# Mutating a minibinder against a proteasome endopeptidase complex

The target was a proteasome endopeptidase complex protein from a marine sediment metagenome.

Target sequence: MTTIVVDRRRRIMVSDNQNTLGGIPTPCRKIWRIGEGPNEGTLVGTSGAPVPCFIFMNWYKHHSEHDFTEVMDDNAILGIGYDDGEDFWCVLLTPDNKIMIVDRFFCPEEIPVQYYAVGSGGNIALGAMDAGATAEEAVKIACRRDTYTSAMYRPLQVEEL

Starting binder: NRLYELFLEVYAEVVPENGDPTDEAEEAYEEVIEAEENGDGDDEEIEEALERLAELLMEYLFR

Modelled complex:
């Protein structure tokens, strides 16, 4: 239950701030910053199960995108990529202002666009931005219309590079 | 569960390197360990505790 938008022109990442636990909305941080290591300064938007998200974040703190061979050789990371029950996606906004997508196989791929969106409300948010909405407006529109992103009145998370 | 075993191995390696976790995270970790010692695998409560721990560790690791 997530909507995360990345806008390269403004160098920002915006998300909803909600998780639904047993039908009860609870606050949920979804945008993180890498504080050290080869990817220092990267904004990471996490979508999906929290356990694989933590495993990826810890790995990414210590490894550059050029270390994907180590990802393929690390049995711990490979185990994540084959577990159908623990799906996750991450969107990255790197310090050199690139949008990257990471899926369960930990293989980062650049998306050469000015803005992008992920999560259950991502398609709604992307359509809103195509129509001229700001990143914040796009996330709010997705919150209104996405069955799984229903935190219309909660503060958005906004992070700048 | 193979993914959860991996997660706990990562926990044991990274927490000492990053300083002490919050009291809430330590309590959640102890709940997981106690549930595993009881041998009641596949409990939804264990899965929920692991997910809560992962969320708390995200705050701790990237605070």
């Amino acid at each position: 239950m997530t909507t995360i938008v990345v806008d390269r022109r403004r160098r920002i990442m915006v998300s909803d701030n909600q998780n639904t636990l047993g039908g009860i909305p609870t606050p949920c941080r979804k945008i993180w910053r890498i504080g050290e290591g080869p990817n220092e300064g990267t904004l990471v938007g996490t979508s999906g199960a929290p356990v694989p998200c933590f495993i990826f974040m810890n790995w990414y703190k210590h490894h550059s995108e050029h270390d994907f061979t180590e990802v393929m050789d690390d049995n711990a990371i490979l185990g994540i990529g084959y577990d159908d029950g623990e799906d996750f996606w991450c969107v990255l906004l790197t310090p050199d202002n690139k949008i990257m997508i990471v899926d369960r196989f930990f293989c980062p791929e650049e998306i050469p666009v000015q803005y992008y969106a992920v999560g259950s409300g991502g398609n709604i948010a992307l359509g809103a931005m195509d129509a001229g909405a700001t990143a914040e407006e796009a996330v709010k529109i997705a919150c209104r219309r996405d069955t799984y992103t229903s935190a219309m009145y909660r503060p958005l998370q906004v992070e700048e590079l | 569960n193979r993914l959860y075993e991996l997660f706990l191995e990562v926990y044991a390696e990274v927490v000492p390197e990053n300083g002490d976790p919050t009291d809430e995270a330590e309590e959640a970790y102890e709940e997981v360990i106690e549930a595993e010692e009881n041998g009641d695998g596949d409990d939804e409560e264990i899965e929920e505790a692991l997910e809560r721990l992962a969320e708390l560790l995200m705050e701790y690791l990237f605070r």

All structures and binding effects described here came from computational prediction, not from experiments.

## L6K and F62P

Binder L6, in helix 1, touched target I55 and A76, while the loop residue F62 lay against target W32, M57 and K61. Changing them to lysine and proline was predicted to destabilize the complex, so the starting design remained the baseline.

K6 reached target I55 and L78, and P62 kept only K61. Losing aromatic cover over a hydrophobic patch probably hurt, although neither mutation was tested alone.

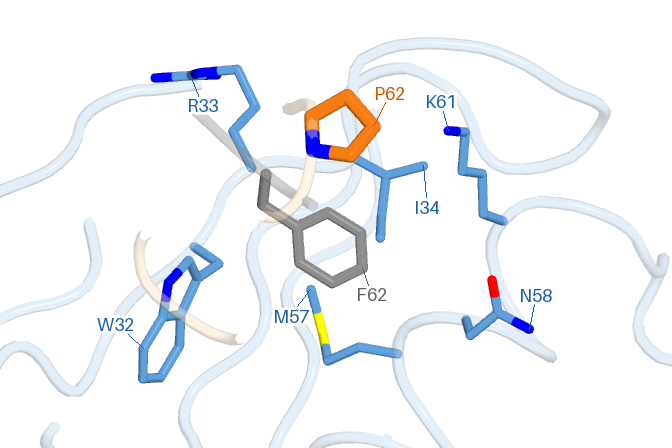
Binder F62P near target W32, M57 and K61, with the old side chain gray, the new one orange and target residues blue. These views use one predicted model apiece and draw its polar contacts as dashes; only those that persist from model to model count as bonds in the text.

## V14A

In helix 1, binder V14 only grazed target F54 and N58. Alanine left predicted stability essentially unchanged and was not kept.

A14 grazed the same residues, suggesting that valine's extra bulk contributed little.

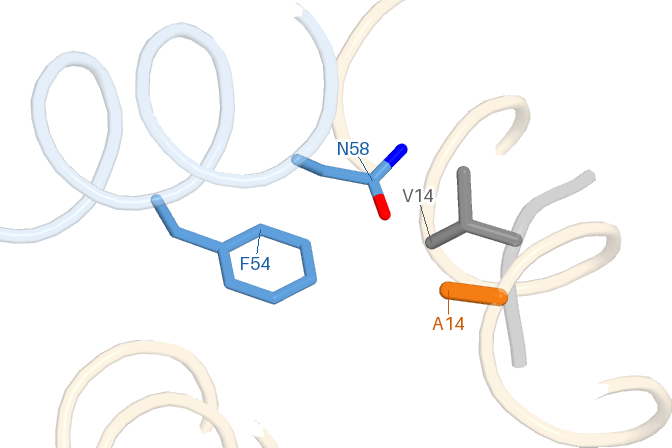
Binder V14A beside target F54 and N58.

## E55Y

Binder E55, in helix 3, rested on target P50. Tyrosine was predicted to stabilize the complex, and this mutant became the baseline.

Y55 lay against target C28, R29 and W32 and hydrogen-bonded to the R29 backbone. Elsewhere, binder L3 gained target Y82 and binder M58 gained target C53. A broad ring with a polar tip apparently outweighed the loss of binder E59's salt bridge to target R29.

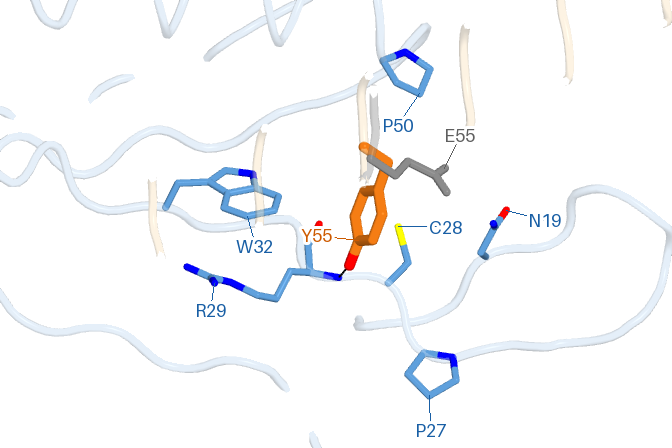
Binder E55Y among target C28, R29, W32 and P50.

## V14H and M58I

Binder V14 skirted target F54 and N58, whereas M58, in helix 3, nestled among target W32, P50, C53, F54 and M57. The double mutant was predicted to destabilize the complex and was dropped.

H14 met target N58 and H62, but I58 lost target P50, and binder Y55 stopped packing against target R29. Isoleucine branches close to the backbone and may have fitted less easily than flexible methionine, though histidine could also have been responsible.

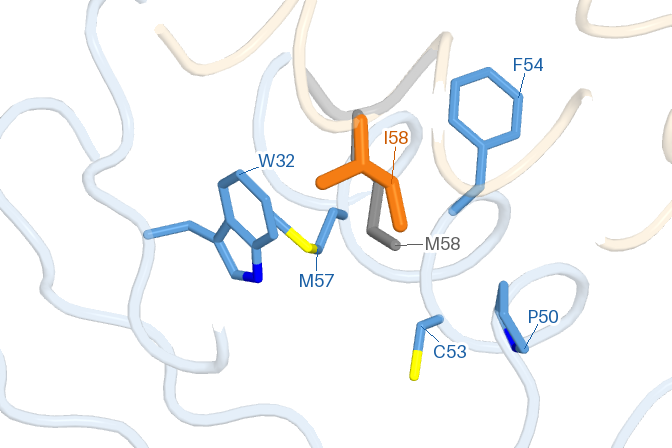
Binder M58I among target W32, P50, C53, F54 and M57.

## V14Q and M58L

The same binder positions, one near target N58 and the other on the W32 patch, next received glutamine and leucine. Predicted stability held level, and the baseline stood.

Q14 hydrogen-bonded to target N58. L58 retained target W32, F54 and M57 but lost P50 and C53. The new bond may have offset the reduced packing, or both changes may have mattered little.

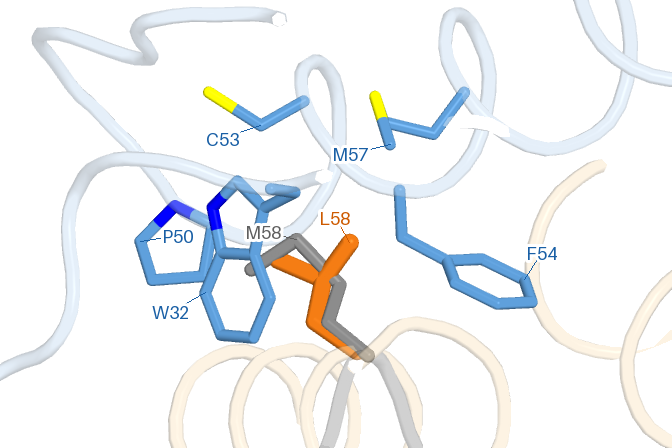
Binder M58L facing target W32, P50, C53, F54 and M57.

## R2Q and L6E

Early in helix 1, binder R2 had no consistent partner, and L6 touched target I55. These mutations were predicted neither to stabilize nor to destabilize the complex appreciably, and were set aside.

Q2 brushed target I77, and E6 shifted onto target I77 and L78. Position 6 therefore seemed not to require a hydrophobic side chain.

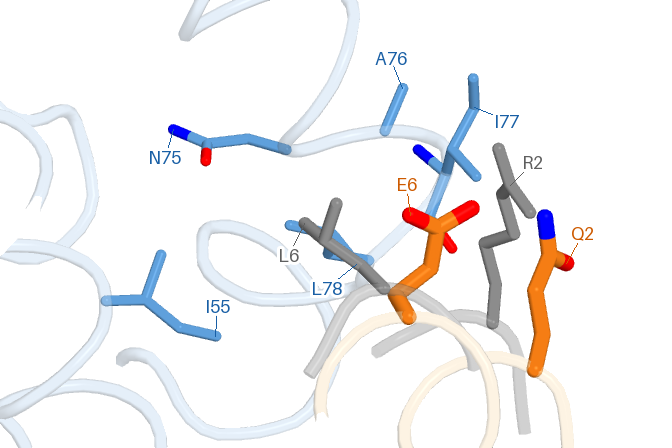
Binder R2Q and L6E near target I55, I77 and L78.

## F7G and V10K

Binder F7 covered target V51, F54 and I55, and V10, a helical turn away, touched F54. The pair made no clear difference to predicted stability and was not adopted.

G7 had no lasting contact, K10 still lay on target F54, and binder L61 gained target N58. Lysine's hydrocarbon stem may have stood in for valine, but the contacts did not explain why losing the ring was tolerated.

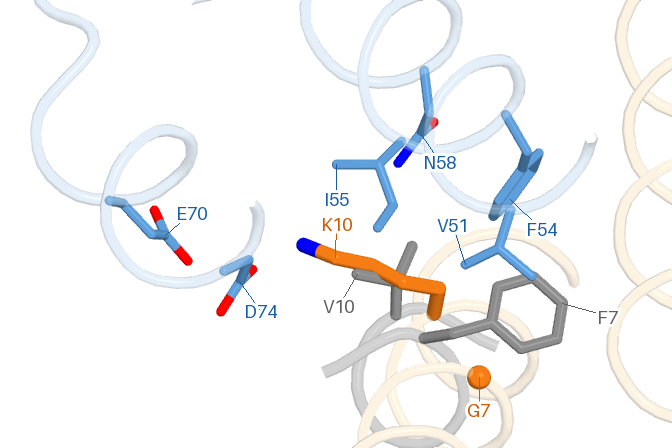
Binder F7G and V10K opposite target V51, F54, I55 and N58.

## L57F and F62A

Binder L57, in helix 3, leaned on target F54. Binder F62 touched target I34, M57 and K61, and its backbone hydrogen-bonded to target R29. This mutant was predicted to destabilize the complex severely and was discarded.

No reliable bound arrangement emerged, so new contacts could not be read. Crowding at binder position 57, loss of the ring at 62, or both were plausible causes.

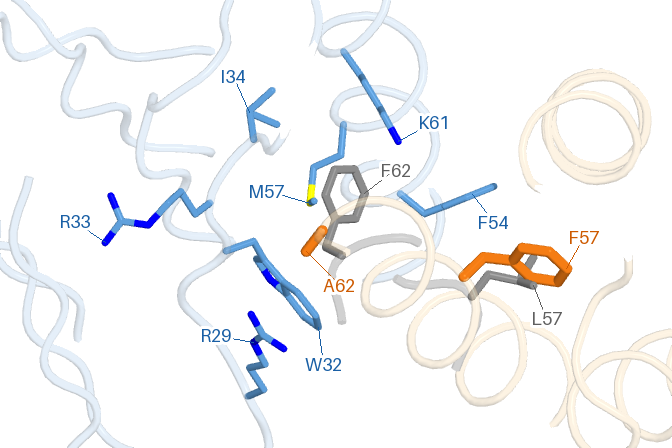
Binder L57F and F62A with target R29, I34, F54, M57 and K61.

## A54V and L61F

In helix 3, binder A54 sat against target P50 and V51, and L61 against target F54. Enlarging both was predicted to destabilize the complex, leaving the baseline in place.

V54 added target F54, while F61 left it and merely skimmed target K61. Binder F7 lost target I55, and binder M58 lost target C53. The added bulk may have nudged closely fitted surfaces apart.

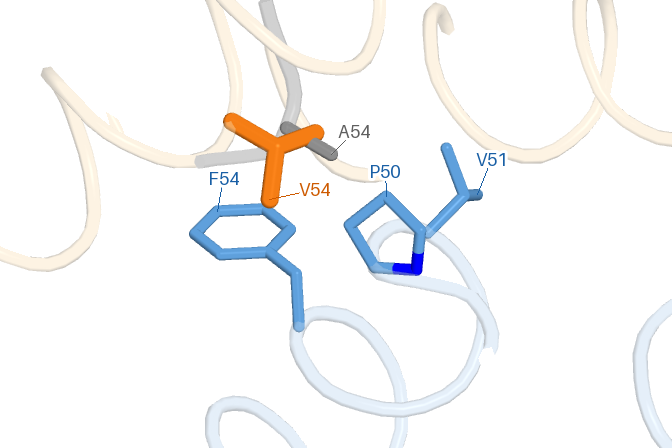
Binder A54V against target P50, V51 and F54.

## L3G and F7L

Binder L3, in helix 1, contacted target V51 and Y82, while F7 spanned target V51, F54 and I55. With both trimmed, predicted stability stayed about the same, and neither mutation was retained.

G3 made only glancing contact with target I55, and L7 preserved target V51 and F54. This end of helix 1 again appeared tolerant of smaller residues.

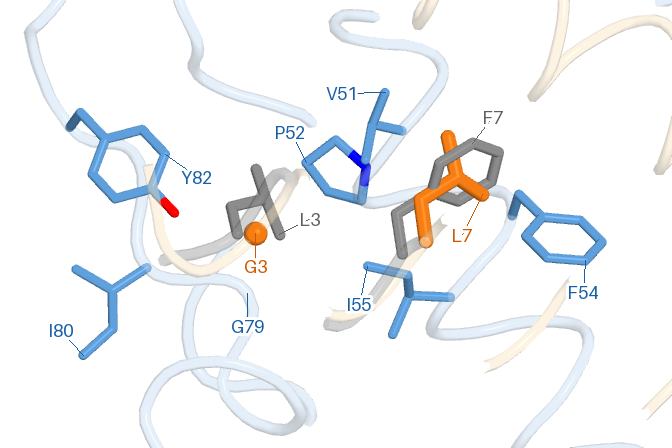
Binder L3G and F7L near target V51, F54, I55 and Y82.

## A54K and L57V

Binder A54 faced target P50 and V51, and L57 faced target F54. Lysine and valine here were predicted to destabilize the complex greatly, so the baseline was kept.

The binder could not be placed with confidence. A long, charged lysine probably suited the snug nonpolar site poorly, consistent with the A54V mutant, but the shorter V57 might also have lost packing.

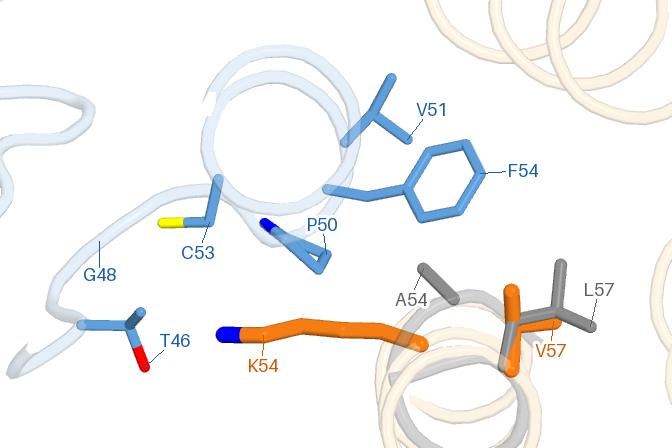
Binder A54K and L57V with target P50, V51, C53 and F54.

## F7Y and Y55R

Binder F7 lay over target V51, F54 and I55, and Y55 engaged target C28, W32 and R29, including its backbone. Together the mutations were predicted to destabilize the complex and were rejected.

Y7 found no regular partner. R55 touched only target P50, as the original glutamate had, and binder E59 regained its salt bridge to target R29. This resembled a reversal of E55Y, suggesting that the bridge could not replace the ring, although Y7 may have shared the cost.

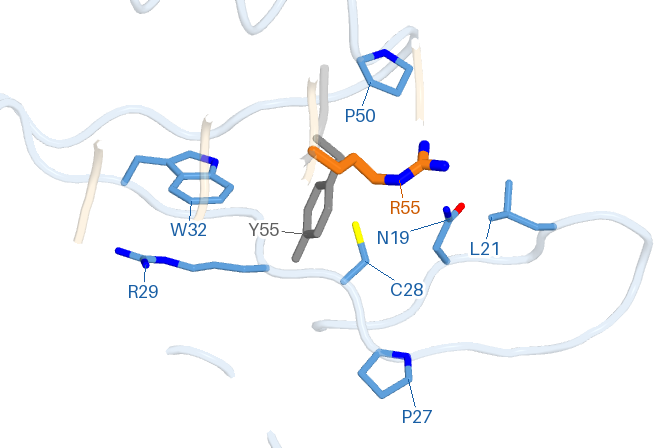
Binder Y55R among target C28, R29, W32 and P50.

## E13M and R52Y

Neither binder E13, in helix 1, nor R52, in helix 3, consistently touched the target. Their replacements were predicted to stabilize the complex, and both entered the baseline.

M13 remained unengaged, but Y52 settled onto target loop residues G23, I24 and P25. Binder Y55 also gained target I24, and binder Y4 gained target V51. Extending the interface with a flat ring was the likelier explanation, though it was not isolated.

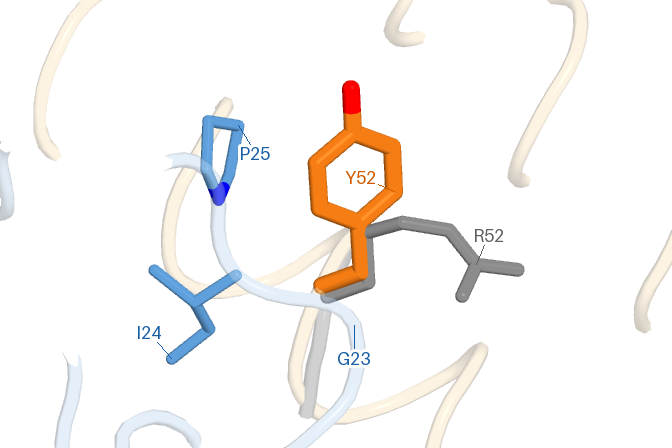
Binder R52Y beside target G23, I24 and P25.

## L3Q and E9K

Binder L3 now touched target V51, P52, I55 and I80, while E9, also in helix 1, had no lasting partner. The prediction was that this pair would destabilize the complex, and it went no further.

Neither new residue held a contact. Binder Y4 and F7 lost target V51, and F7 also lost target F54. Polar glutamine may have unsettled this hydrophobic cluster, but glycine had been tolerated there earlier, and the charge reversal at position 9 could have contributed.

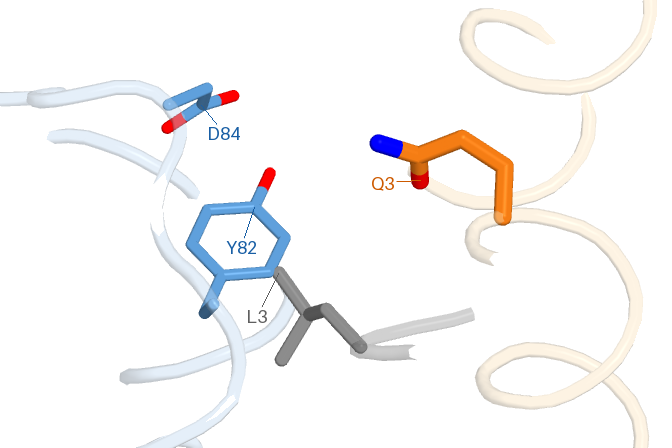
Binder L3Q near target Y82 and D84, with the old binder overlaid on the new pose.

## E51N and L57M

Binder E51, in helix 3, touched target P50 and V51 and hydrogen-bonded to the V51 backbone, while binder L57 met target F54. The mutant was predicted to stabilize the complex and replaced the baseline.

N51 kept the hydrogen bond and target P50, and binder M57 kept target F54. No new contact explained the gain. Removing a negative charge may have helped, since E51 lay near target E86 in the starting design, as might methionine's flexibility.

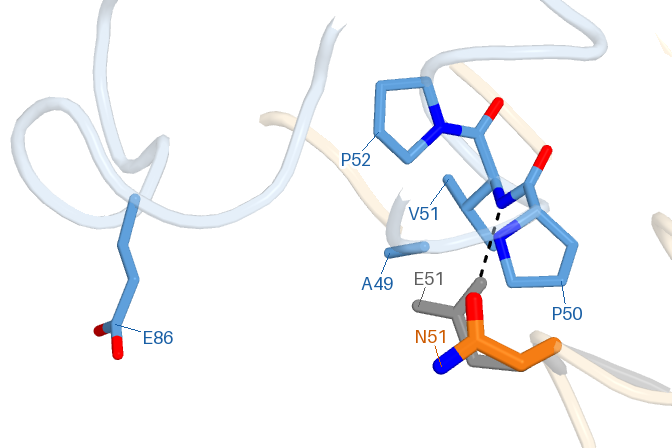
Binder E51N with target P50, V51 and E86.

## P16K and G41S

Binder P16, in helix 1, and G41, in a loop, both lacked persistent target contacts. Mutating them was predicted to stabilize the complex, and both changes were carried forward.

K16 and S41 also stayed off the target, and small contact shifts elsewhere offered no clear explanation. Proline disrupts helices and glycine loosens backbones, so the binder's own fold may have benefited.

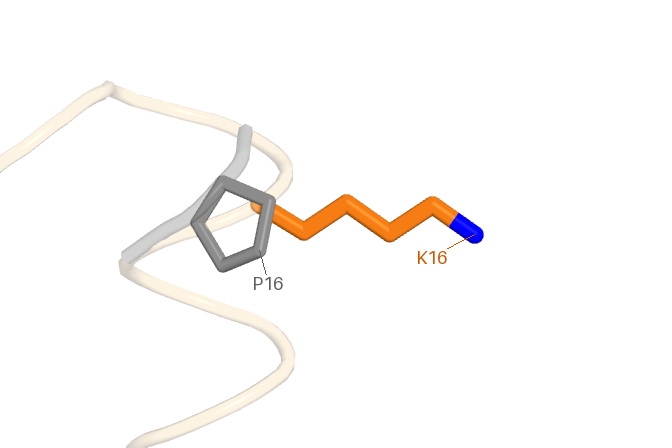
Binder P16K, with no target residue close enough to draw.

## The final design

The best design combined E13M, P16K, G41S, E51N, R52Y, E55Y and L57M, which together were predicted to stabilize the complex greatly relative to the start.

Final binder: NRLYELFLEVYAMVVKENGDPTDEAEEAYEEVIEAEENGDSDDEEIEEALNYLAYLMMEYLFR

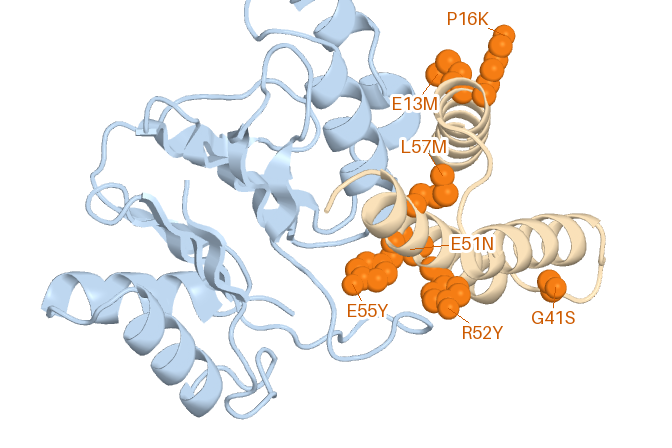
The whole final complex, with the target pale blue, the binder pale orange and mutated side chains as orange spheres.

## What this target wanted from a binder

The predictions favored an interface carried mainly by binder helix 3. Tyrosine at 55, lying against target W32 and bonding to the R29 backbone, had the clearest support. Paired mutations also favored tyrosine at 52 over the target's G23–P25 loop, a neutral hydrogen-bonding residue at 51, and methionine at 57 against target F54. The best design retained a small alanine at 54, flexible methionine at 58 and aromatic phenylalanine at 62 against largely hydrophobic target surfaces.

Binder helix 1 added more forgiving hydrophobic contacts through positions 3, 6, 7 and 10. With the caution that each came from a double mutant, the predictions disfavored bulk or charge at binder position 54, arginine at 55, phenylalanine or valine at 57, isoleucine at 58, phenylalanine at 61, removal of the aromatic ring at 62, and glutamine at 3.